Nanobody edits against a TOPRIM domain protein

The target is a TOPRIM nucleotidyl transferase/hydrolase domain-containing protein from Enterobacteriaceae.

Target sequence: LIMAVKKFAIILVEGDTEKALFQDFKTLLGYPIKKIVIANLWNVNINKYMPALTENSEIIVVFDTDRIENLDRFKNNLNLLKAKKHTIHLFQQTSNFEDELA

Starting nanobody, numbered sequentially along the chain: QVQLQESGGGLVQAGGSLRLSCAASGTLYSISIMGWYRQAPGKEREFVAAIINTGSADYADSVKGRFTISRDNAKNTVYLQMNSLKPEDTAVYYCAVFLLRPGRADFYDYWGQGTQVTVSS

Modelled complex:
């Protein structure tokens, strides 16, 4: 997924563990990552984080299922990001997570 | 296009068990959520349980510990094992499938016709 993005992307991750992983991808492996932001779209309102998101950006949302009951919040957050003309890519965390990043 | 076929509903005494099944026809996207919602007469439809394609599941608080959701990805089928049933579990249970298209973050929602579960006291 990241290799398919044609310009530097902002990565939204769910927690500190994922942030550390993507920081290593950026620093050690040279992945085209602009910024890594902790914003769990199942649990927060993305509007709070908009000042940290450069307008009209490529955004990769790295997610797991935190609370599927909150699916409507997740959808609303994605719609808010789209309204700011961000290009959104969803990347699901799986057991082969690192292979999918290649 | 996804079509859903539910089965397993019926009448059961309080304390009993039922197992619901829902088979999805058609091709599911790589990111898919399969789940169950229920609606009792005069009430809004409420979330019961859902399971994502990787096997992670979530439950409404009212059913935790009593209901177990599972899916068979080879058959595109989701199951809801309902144990320790109570009269307040009486409702029409709807299977739902939500497909997430990664490239545009688009959602597609599919719903079954519902199956009646009645728990007698």
């Amino acid at each position: 997924l990241i290799m398919a993005v044609k310009k530097f992307a902002i990565i939204l991750v769910e927690g500190d563990t994922e942030k550390a992983l993507f920081q290593d991808f950026k620093t050690l492996l040279g992945y085209p990552i602009k910024k890594i932001v902790i914003a769990n779209l199942w649990n927060v309102n993305i509007n709070k984080y908009m000042p940290a998101l450069t307008e009209n950006s490529e955004i990769i949302v790295v997610f797991d299922t935190d609370r599927i009951e909150n699916l409507d919040r997740f959808k609303n957050n994605l719609n808010l990001l789209k309204a700011k003309k961000h290009t959104i890519h969803l990347f699901q965390q799986t057991s082969n997570f690192e292979d999918e990043l290649a | 296009q996804v079509q859903l076929q539910e089965s397993g509903g019926g009448l059961v005494q309080a304390g009993g068990s039922l197992r619901l099944s829902c088979a999805a026809s058609g091709t599911l996207y790589s990111i898919s959520i399969m789940g169950w919602y229920r609606q009792a007469p005069g009430k809004e439809r409420e979330f019961v349980a859902a399971i994502i394609n990787t096997g992670s599941a979530d439950y409404a608080d009212s059913v935790k510990g009593r209901f177990t959701i599972s899916r068979d990805n080879a058959k595109n089928t989701v199951y809801l094992q309902m144990n320790s049933l109570k009269p307040e579990d009486t409702a029409v249970y709807y299977c739902a499938v939500f497909l997430l298209r990664p490239g545009r973050a688009d959602f597609y929602d599919y719903w079954g016709q519902g199956t009646q579960v009645t728990v007698s006291s």

All structures and binding outcomes here are computed rather than measured.

1. Does editing the binder with S30→Q/R104→F improve binding? Prediction: No, it binds worse than the starting design, which remains the incumbent. S30 in CDR1 only grazes target Q92, while R104 in CDR3 hydrogen-bonds through its backbone to target K82. Phenylalanine could keep that backbone bond, and the candidate cannot be placed reliably, so the cause is unclear.

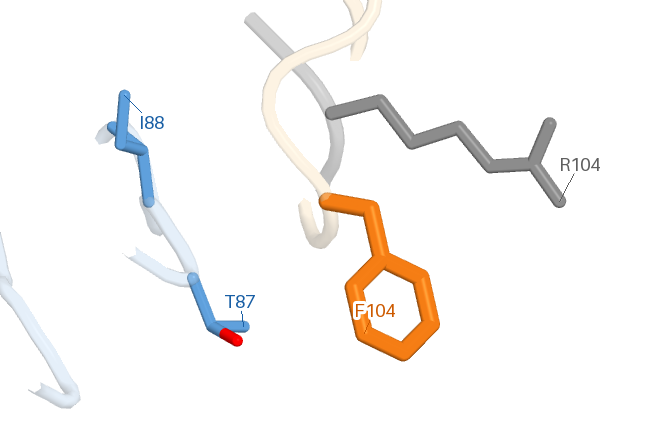
Binder edit R104→F near target T87 and I88, with the old side chain gray, the new one orange and target residues blue. Each close-up shows one of several predicted models, with close polar atoms joined by dashes; the text counts only contacts that most of the models share.

2. Does D58→W/G103→L disrupt association with the target? Prediction: Yes, severely. In CDR2, D58 lies against target R67 and I68 and hydrogen-bonds to the backbone of I68 and E69; G103 in CDR3 skims target I88 and H89. No dependable pose emerges. Losing the aspartate's bonds or crowding the glycine's site could be responsible.

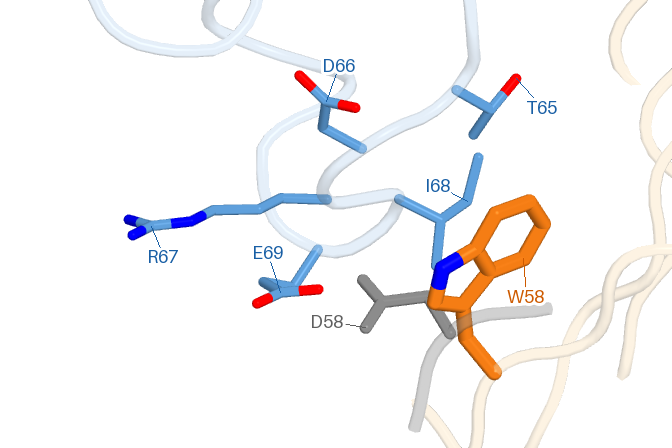
D58→W beside target T65 through E69.

3. How is the thermodynamic favourability of binding affected by I51→V/N53→R/D106→L? Prediction: It goes down. In CDR2, I51 brushes target I68 and N53 hydrogen-bonds to target Q92, while D106 in CDR3 forms a salt bridge with target K82. The candidate's placement is uncertain, but leucine cannot form that bridge, and arginine may be too long for the asparagine's role.

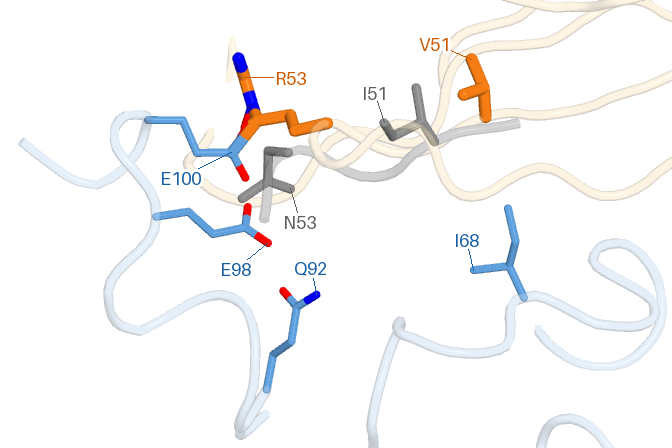
N53→R/I51→V with target I68, Q92, E98 and E100.

4. Would you expect I52→T/A105→F to help the binder engage the target? Prediction: Yes, it should help, and this becomes the incumbent. A105 in CDR3 touched target I88 and L90 and made a backbone hydrogen bond to K82. Phenylalanine keeps contact with these and reaches target L78 and L81, plausibly filling a hydrophobic patch between helix and strand. T52 in CDR2 adds target I68 to its T65 contact.

The pose shifts too: binder Y37 and S56 gain hydrogen bonds to target D72 and the D66 backbone respectively, while binder N53 loses its bond to target Q92. Neither edit can be credited alone.

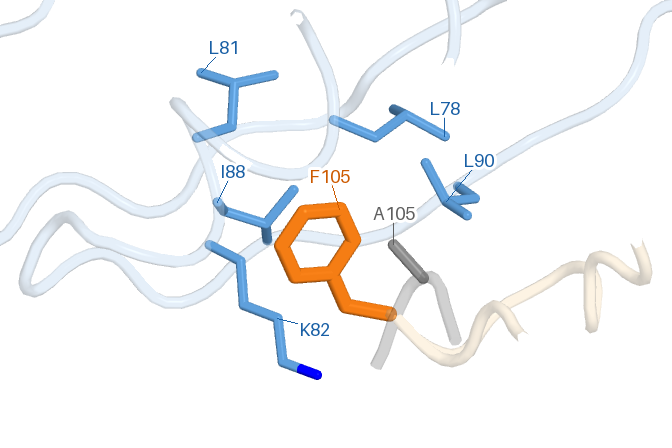
A105→F with target L78, L81, K82, I88 and L90.

5. Predict the consequence of S56→K/F105→K for target engagement. Prediction: Probably weaker than the incumbent's. K56 in CDR2 still touches target D66 but loses the serine's hydrogen bonds to the D66 and I68 backbone. K105 leaves the hydrophobic patch for target T87, perhaps because a positive charge is unwelcome among the leucines and beside target K82.

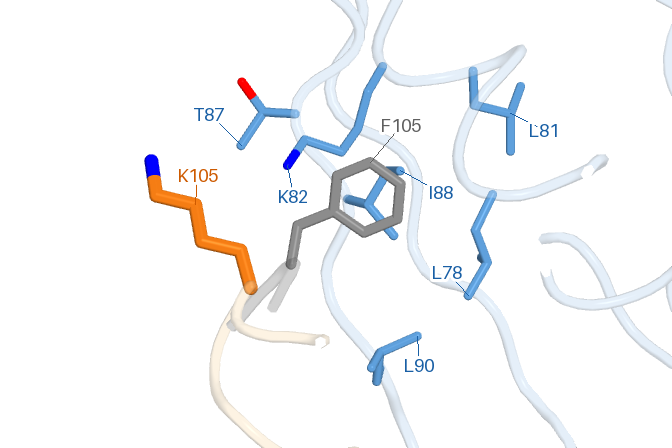
F105→K with target L78, L81, K82, T87, I88 and L90.

6. Does R101→S/F105→Y improve binding? Prediction: No, it makes binding worse. CDR3 position 101 only grazes target L90 either way. Y105 lies along target T87, I88 and H89, giving up L78, L81, K82 and L90, which suggests the patch accommodates a hydroxyl poorly. A regained salt bridge from binder D106 to target K82 does not make up the difference.

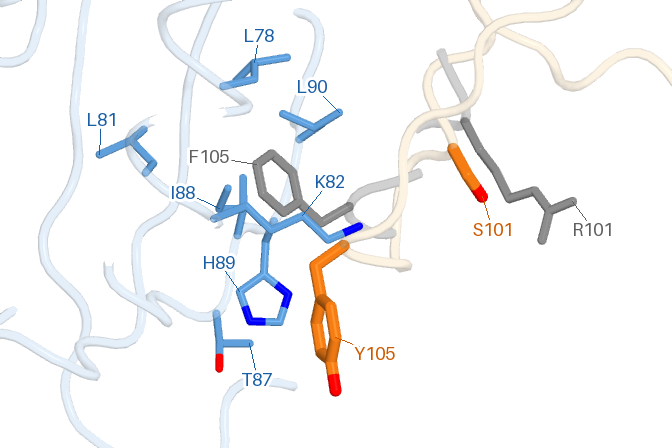
F105→Y/R101→S with target L78, L81, K82 and T87 through L90.

7. Does F105→V/F107→D disrupt association? Prediction: Yes, severely. Both CDR3 rings cover target L78 and K82 in the incumbent, with F107 also touching target N79. The candidate has no trustworthy pose. Valine may be too short for the patch, and aspartate puts a charge where a ring covered leucine.

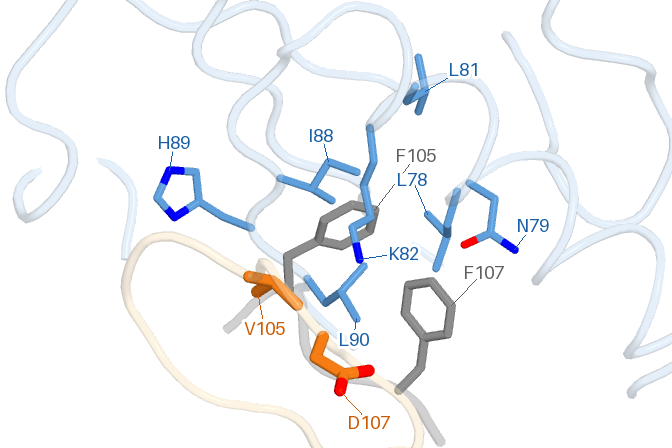
F105→V/F107→D with target L78, N79, L81, K82 and I88 through L90.

8. How does M34→F/F105→L affect the favourability of binding? Prediction: It is about the same, so the incumbent stays. CDR1 position 34 makes no steady target contact either way. L105 loses target L78 and L81 but keeps K82, I88 and L90, adding a backbone hydrogen bond with I88. A sizeable nonpolar side chain apparently serves here without being aromatic.

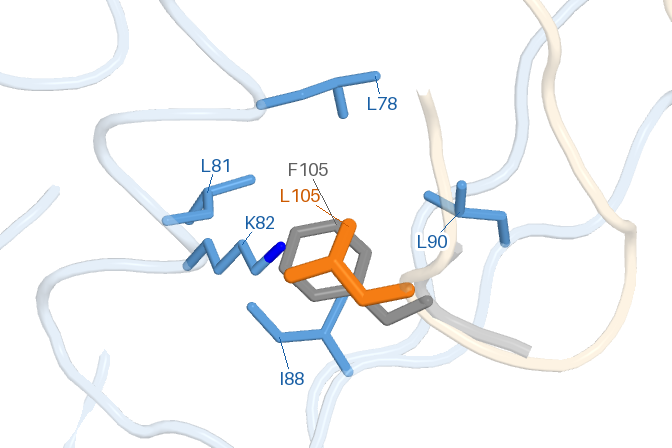
F105→L with target L78, L81, K82, I88 and L90.

9. Would you expect A50→G/A57→R/R104→N to help engagement? Prediction: No, it should hinder it greatly. A50 and A57 in CDR2 lightly touch target I68, A50 also skims target L71, and R104 brushes target L90. The candidate cannot be positioned with confidence, and such marginal contacts do not explain the loss.

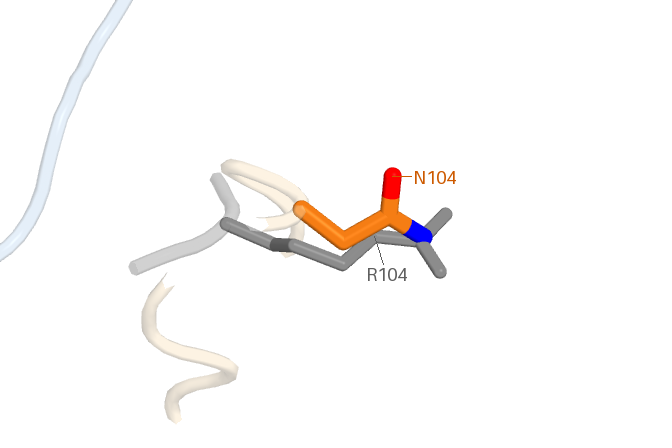
R104→N, with no target residue close enough to be drawn.

10. Predict the consequence of I33→R/G103→P for engagement. Prediction: Probably far weaker engagement. I33 in CDR1 rests on target L71, and G103 shares a backbone hydrogen bond with target L90. No reliable pose results. Arginine would bring charge to a nonpolar contact, while proline restricts the backbone and lacks an amide hydrogen to donate; either could be costly.

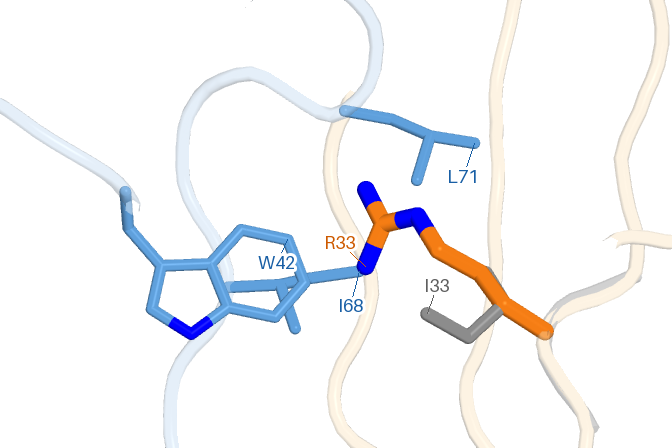
I33→R laid onto the earlier design's pose, with target W42, I68 and L71.

11. Does S56→N/P102→V/R104→K improve binding? Prediction: No, it is roughly neutral and is not kept. N56 hydrogen-bonds to the target backbone at T65 and D66, where serine used D66 and I68. In CDR3, V102 only skims target L90 through Q92, and K104 brushes L90 as arginine did. The candidate seems to exchange equivalent contacts.

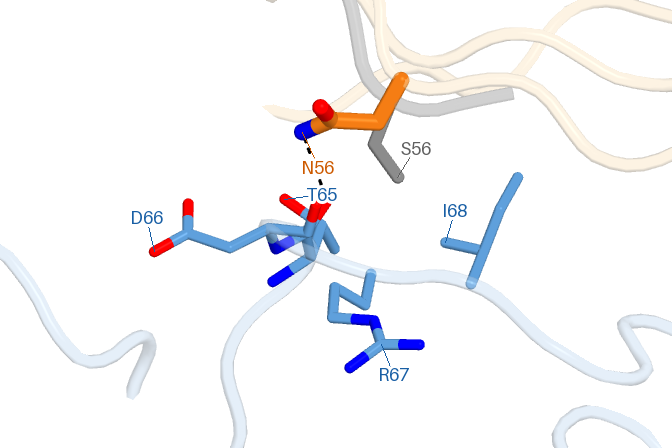
S56→N beside target T65 through I68.

12. Does S56→G/F98→L/P102→N disrupt association? Prediction: No, association is promoted, making this the incumbent. G56 trades the serine's bonds for a backbone hydrogen bond with target T65, and binder T52 and T54 also gain bonds to T65, as though CDR2 settles closer. L98 in CDR3 keeps target F74 and K75 but releases L78. Where proline grazed target L90, N102 lies against target F91 and hydrogen-bonds to the Q92 backbone. The added polar contacts may explain the gain, though no edit is isolated.

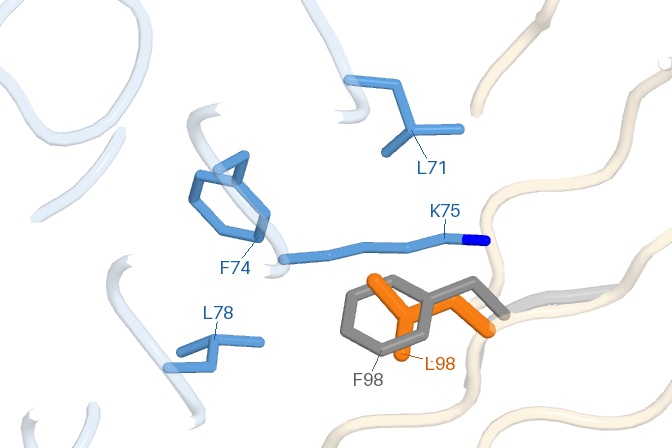
F98→L with target L71, F74, K75 and L78.

13. How is the favourability of binding affected by I31→E/I33→F/G56→N? Prediction: It goes down sharply. In CDR1, I31 contacts target Q92 and I33 contacts target L71, while G56 bonds to the target's T65 backbone. The candidate's pose is unresolved. Asparagine at 56 was tolerated in candidate 11, so the new charge or bulk in CDR1 is more suspect, although CDR2 has since changed.

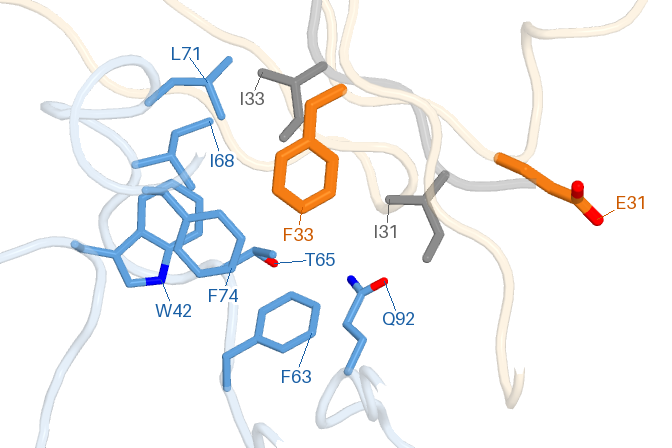
I33→F/I31→E with target W42, F63, T65, I68, L71, F74 and Q92.

14. Would you expect L98→F/N102→P/F107→V to help engagement? Prediction: No, it should hinder it. F98 regains target L78, but P102 gives up target F91 and the hydrogen bond to the Q92 backbone, which its side chain cannot make. V107 only grazes target L78, where phenylalanine covered L78, N79 and K82. Either loss might contribute.

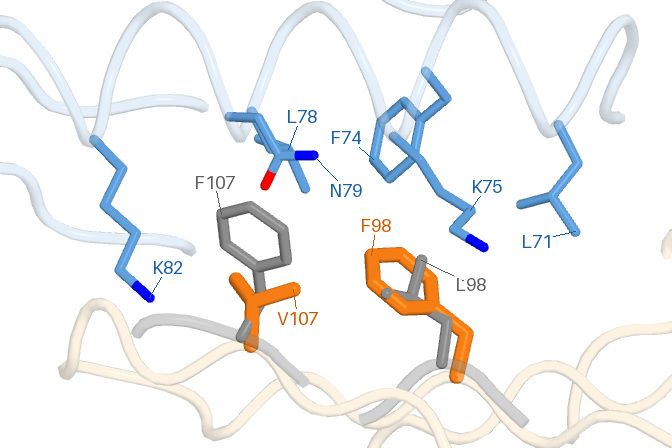
L98→F/F107→V with target L71, F74, K75, L78, N79 and K82.

15. Predict the consequence of N53→D/F107→V for engagement. Prediction: Probably stronger engagement, and the candidate becomes the incumbent. D53 hydrogen-bonds to target Q92, which asparagine had only brushed; a carboxylate is a good acceptor for glutamine's amide. V107 sits against target L78, without the ring's reach to N79 and K82. That ring thus seems dispensable, pointing to the reversions at 98 and 102 as the likelier problem in candidate 14.

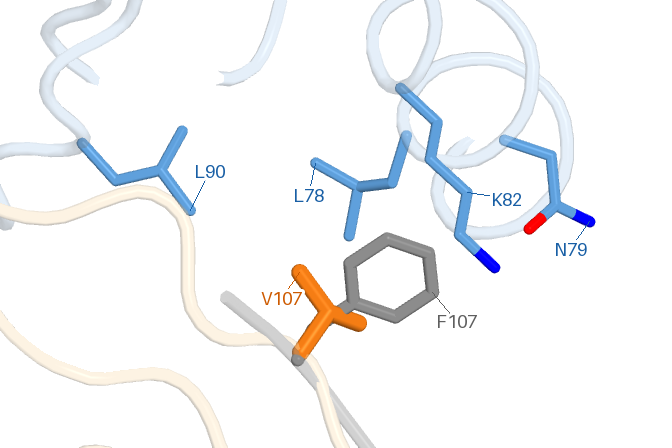
F107→V with target L78, N79, K82 and L90.

16. Does D58→T/D109→Y improve binding? Prediction: No, it makes binding much worse. D58 lies against target I68 and E69 and hydrogen-bonds to the N70 backbone, while D109 in CDR3 forms a salt bridge with target K75. The candidate finds no credible placement. Tyrosine cannot keep that charge pairing, and threonine may fall short of the backbone.

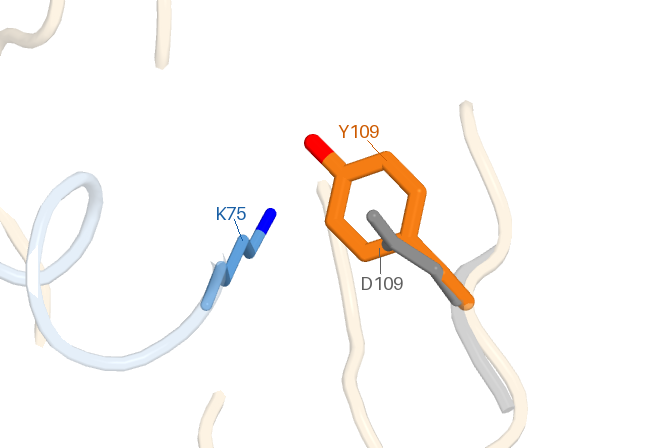
D109→Y laid onto the earlier design's pose, with target K75.

17. Does M34→Y/L100→I/D109→E disrupt association? Prediction: No, association is essentially unaffected, and the incumbent stays. Position 34 still has no steady target contact. I100 in CDR3 meets target F63, F74 and L90 just as leucine did, and E109 preserves the salt bridge with target K75. Keeping the same chemistry appears to be enough.

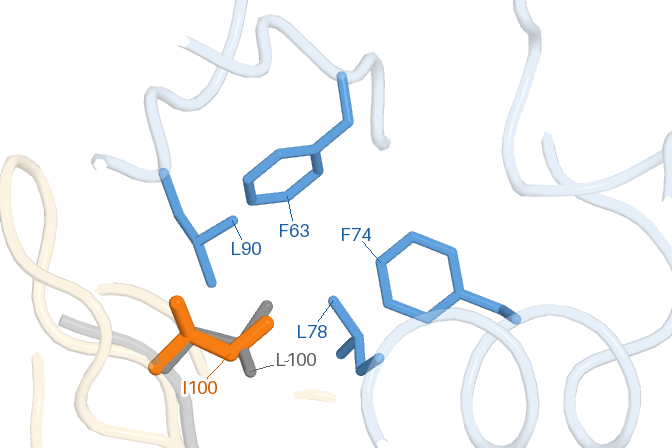
L100→I with target F63, F74, L78 and L90.

18. How is the favourability of binding affected by L100→I/D109→E alone? Prediction: It is about the same, and the incumbent stays. The nonpolar contacts at 100 and the bridge to target K75 persist. Binder I33 gains target F74, while binder R104 loses its backbone bond with target L90. Comparison with candidate 17 suggests that M34→Y matters little.

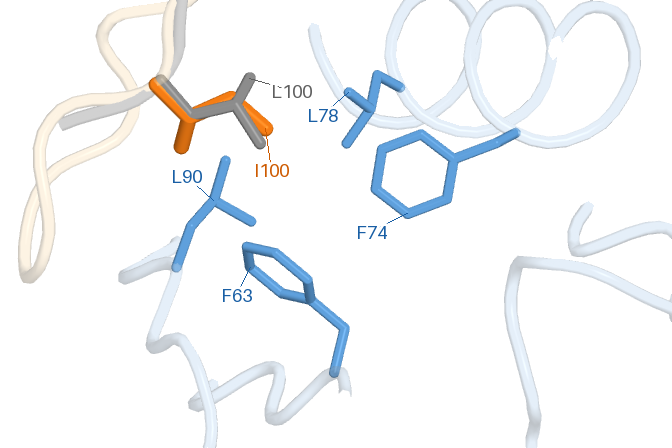
L100→I with target F63, F74, L78 and L90.

The best design is candidate 15, carrying I52→T/N53→D/S56→G/F98→L/P102→N/A105→F/F107→V. It has a confidently modelled interface and is predicted to bind far better than the start.

Final sequence: QVQLQESGGGLVQAGGSLRLSCAASGTLYSISIMGWYRQAPGKEREFVAAITDTGGADYADSVKGRFTISRDNAKNTVYLQMNSLKPEDTAVYYCAVLLLRNGRFDVYDYWGQGTQVTVSS

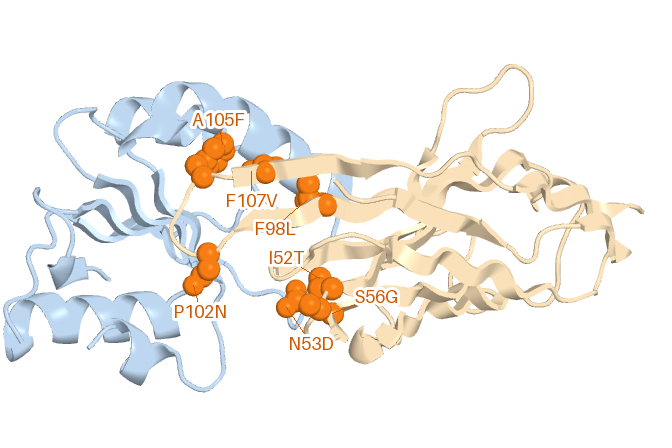
The final complex, with the target pale blue, the binder pale orange and side chains that differ from the start as orange spheres.

The predictions favor a binder whose CDR3 covers the target's hydrophobic surface: phenylalanine or leucine at 105 for the patch around target I88 and L90, leucine or isoleucine at 100 against target F63, F74 and L90, leucine at 98 against F74 and K75, and as little as valine at 107 against L78. The isoleucines at binder positions 31 and 33 extend this nonpolar contact.

Around it, they favor compact polar contacts: binder T52, T54 and G56 along target T65, binder D58 at the target's N70 backbone, binder Y37 at target D72, binder D53 and N102 at target Q92, and either acid at 109 for target K75. Changes to avoid, all inferred from combined edits, are lysine, tyrosine or valine at 105, charge or extra bulk at 31 and 33, replacing G103, and removing the acids at 58 and 109.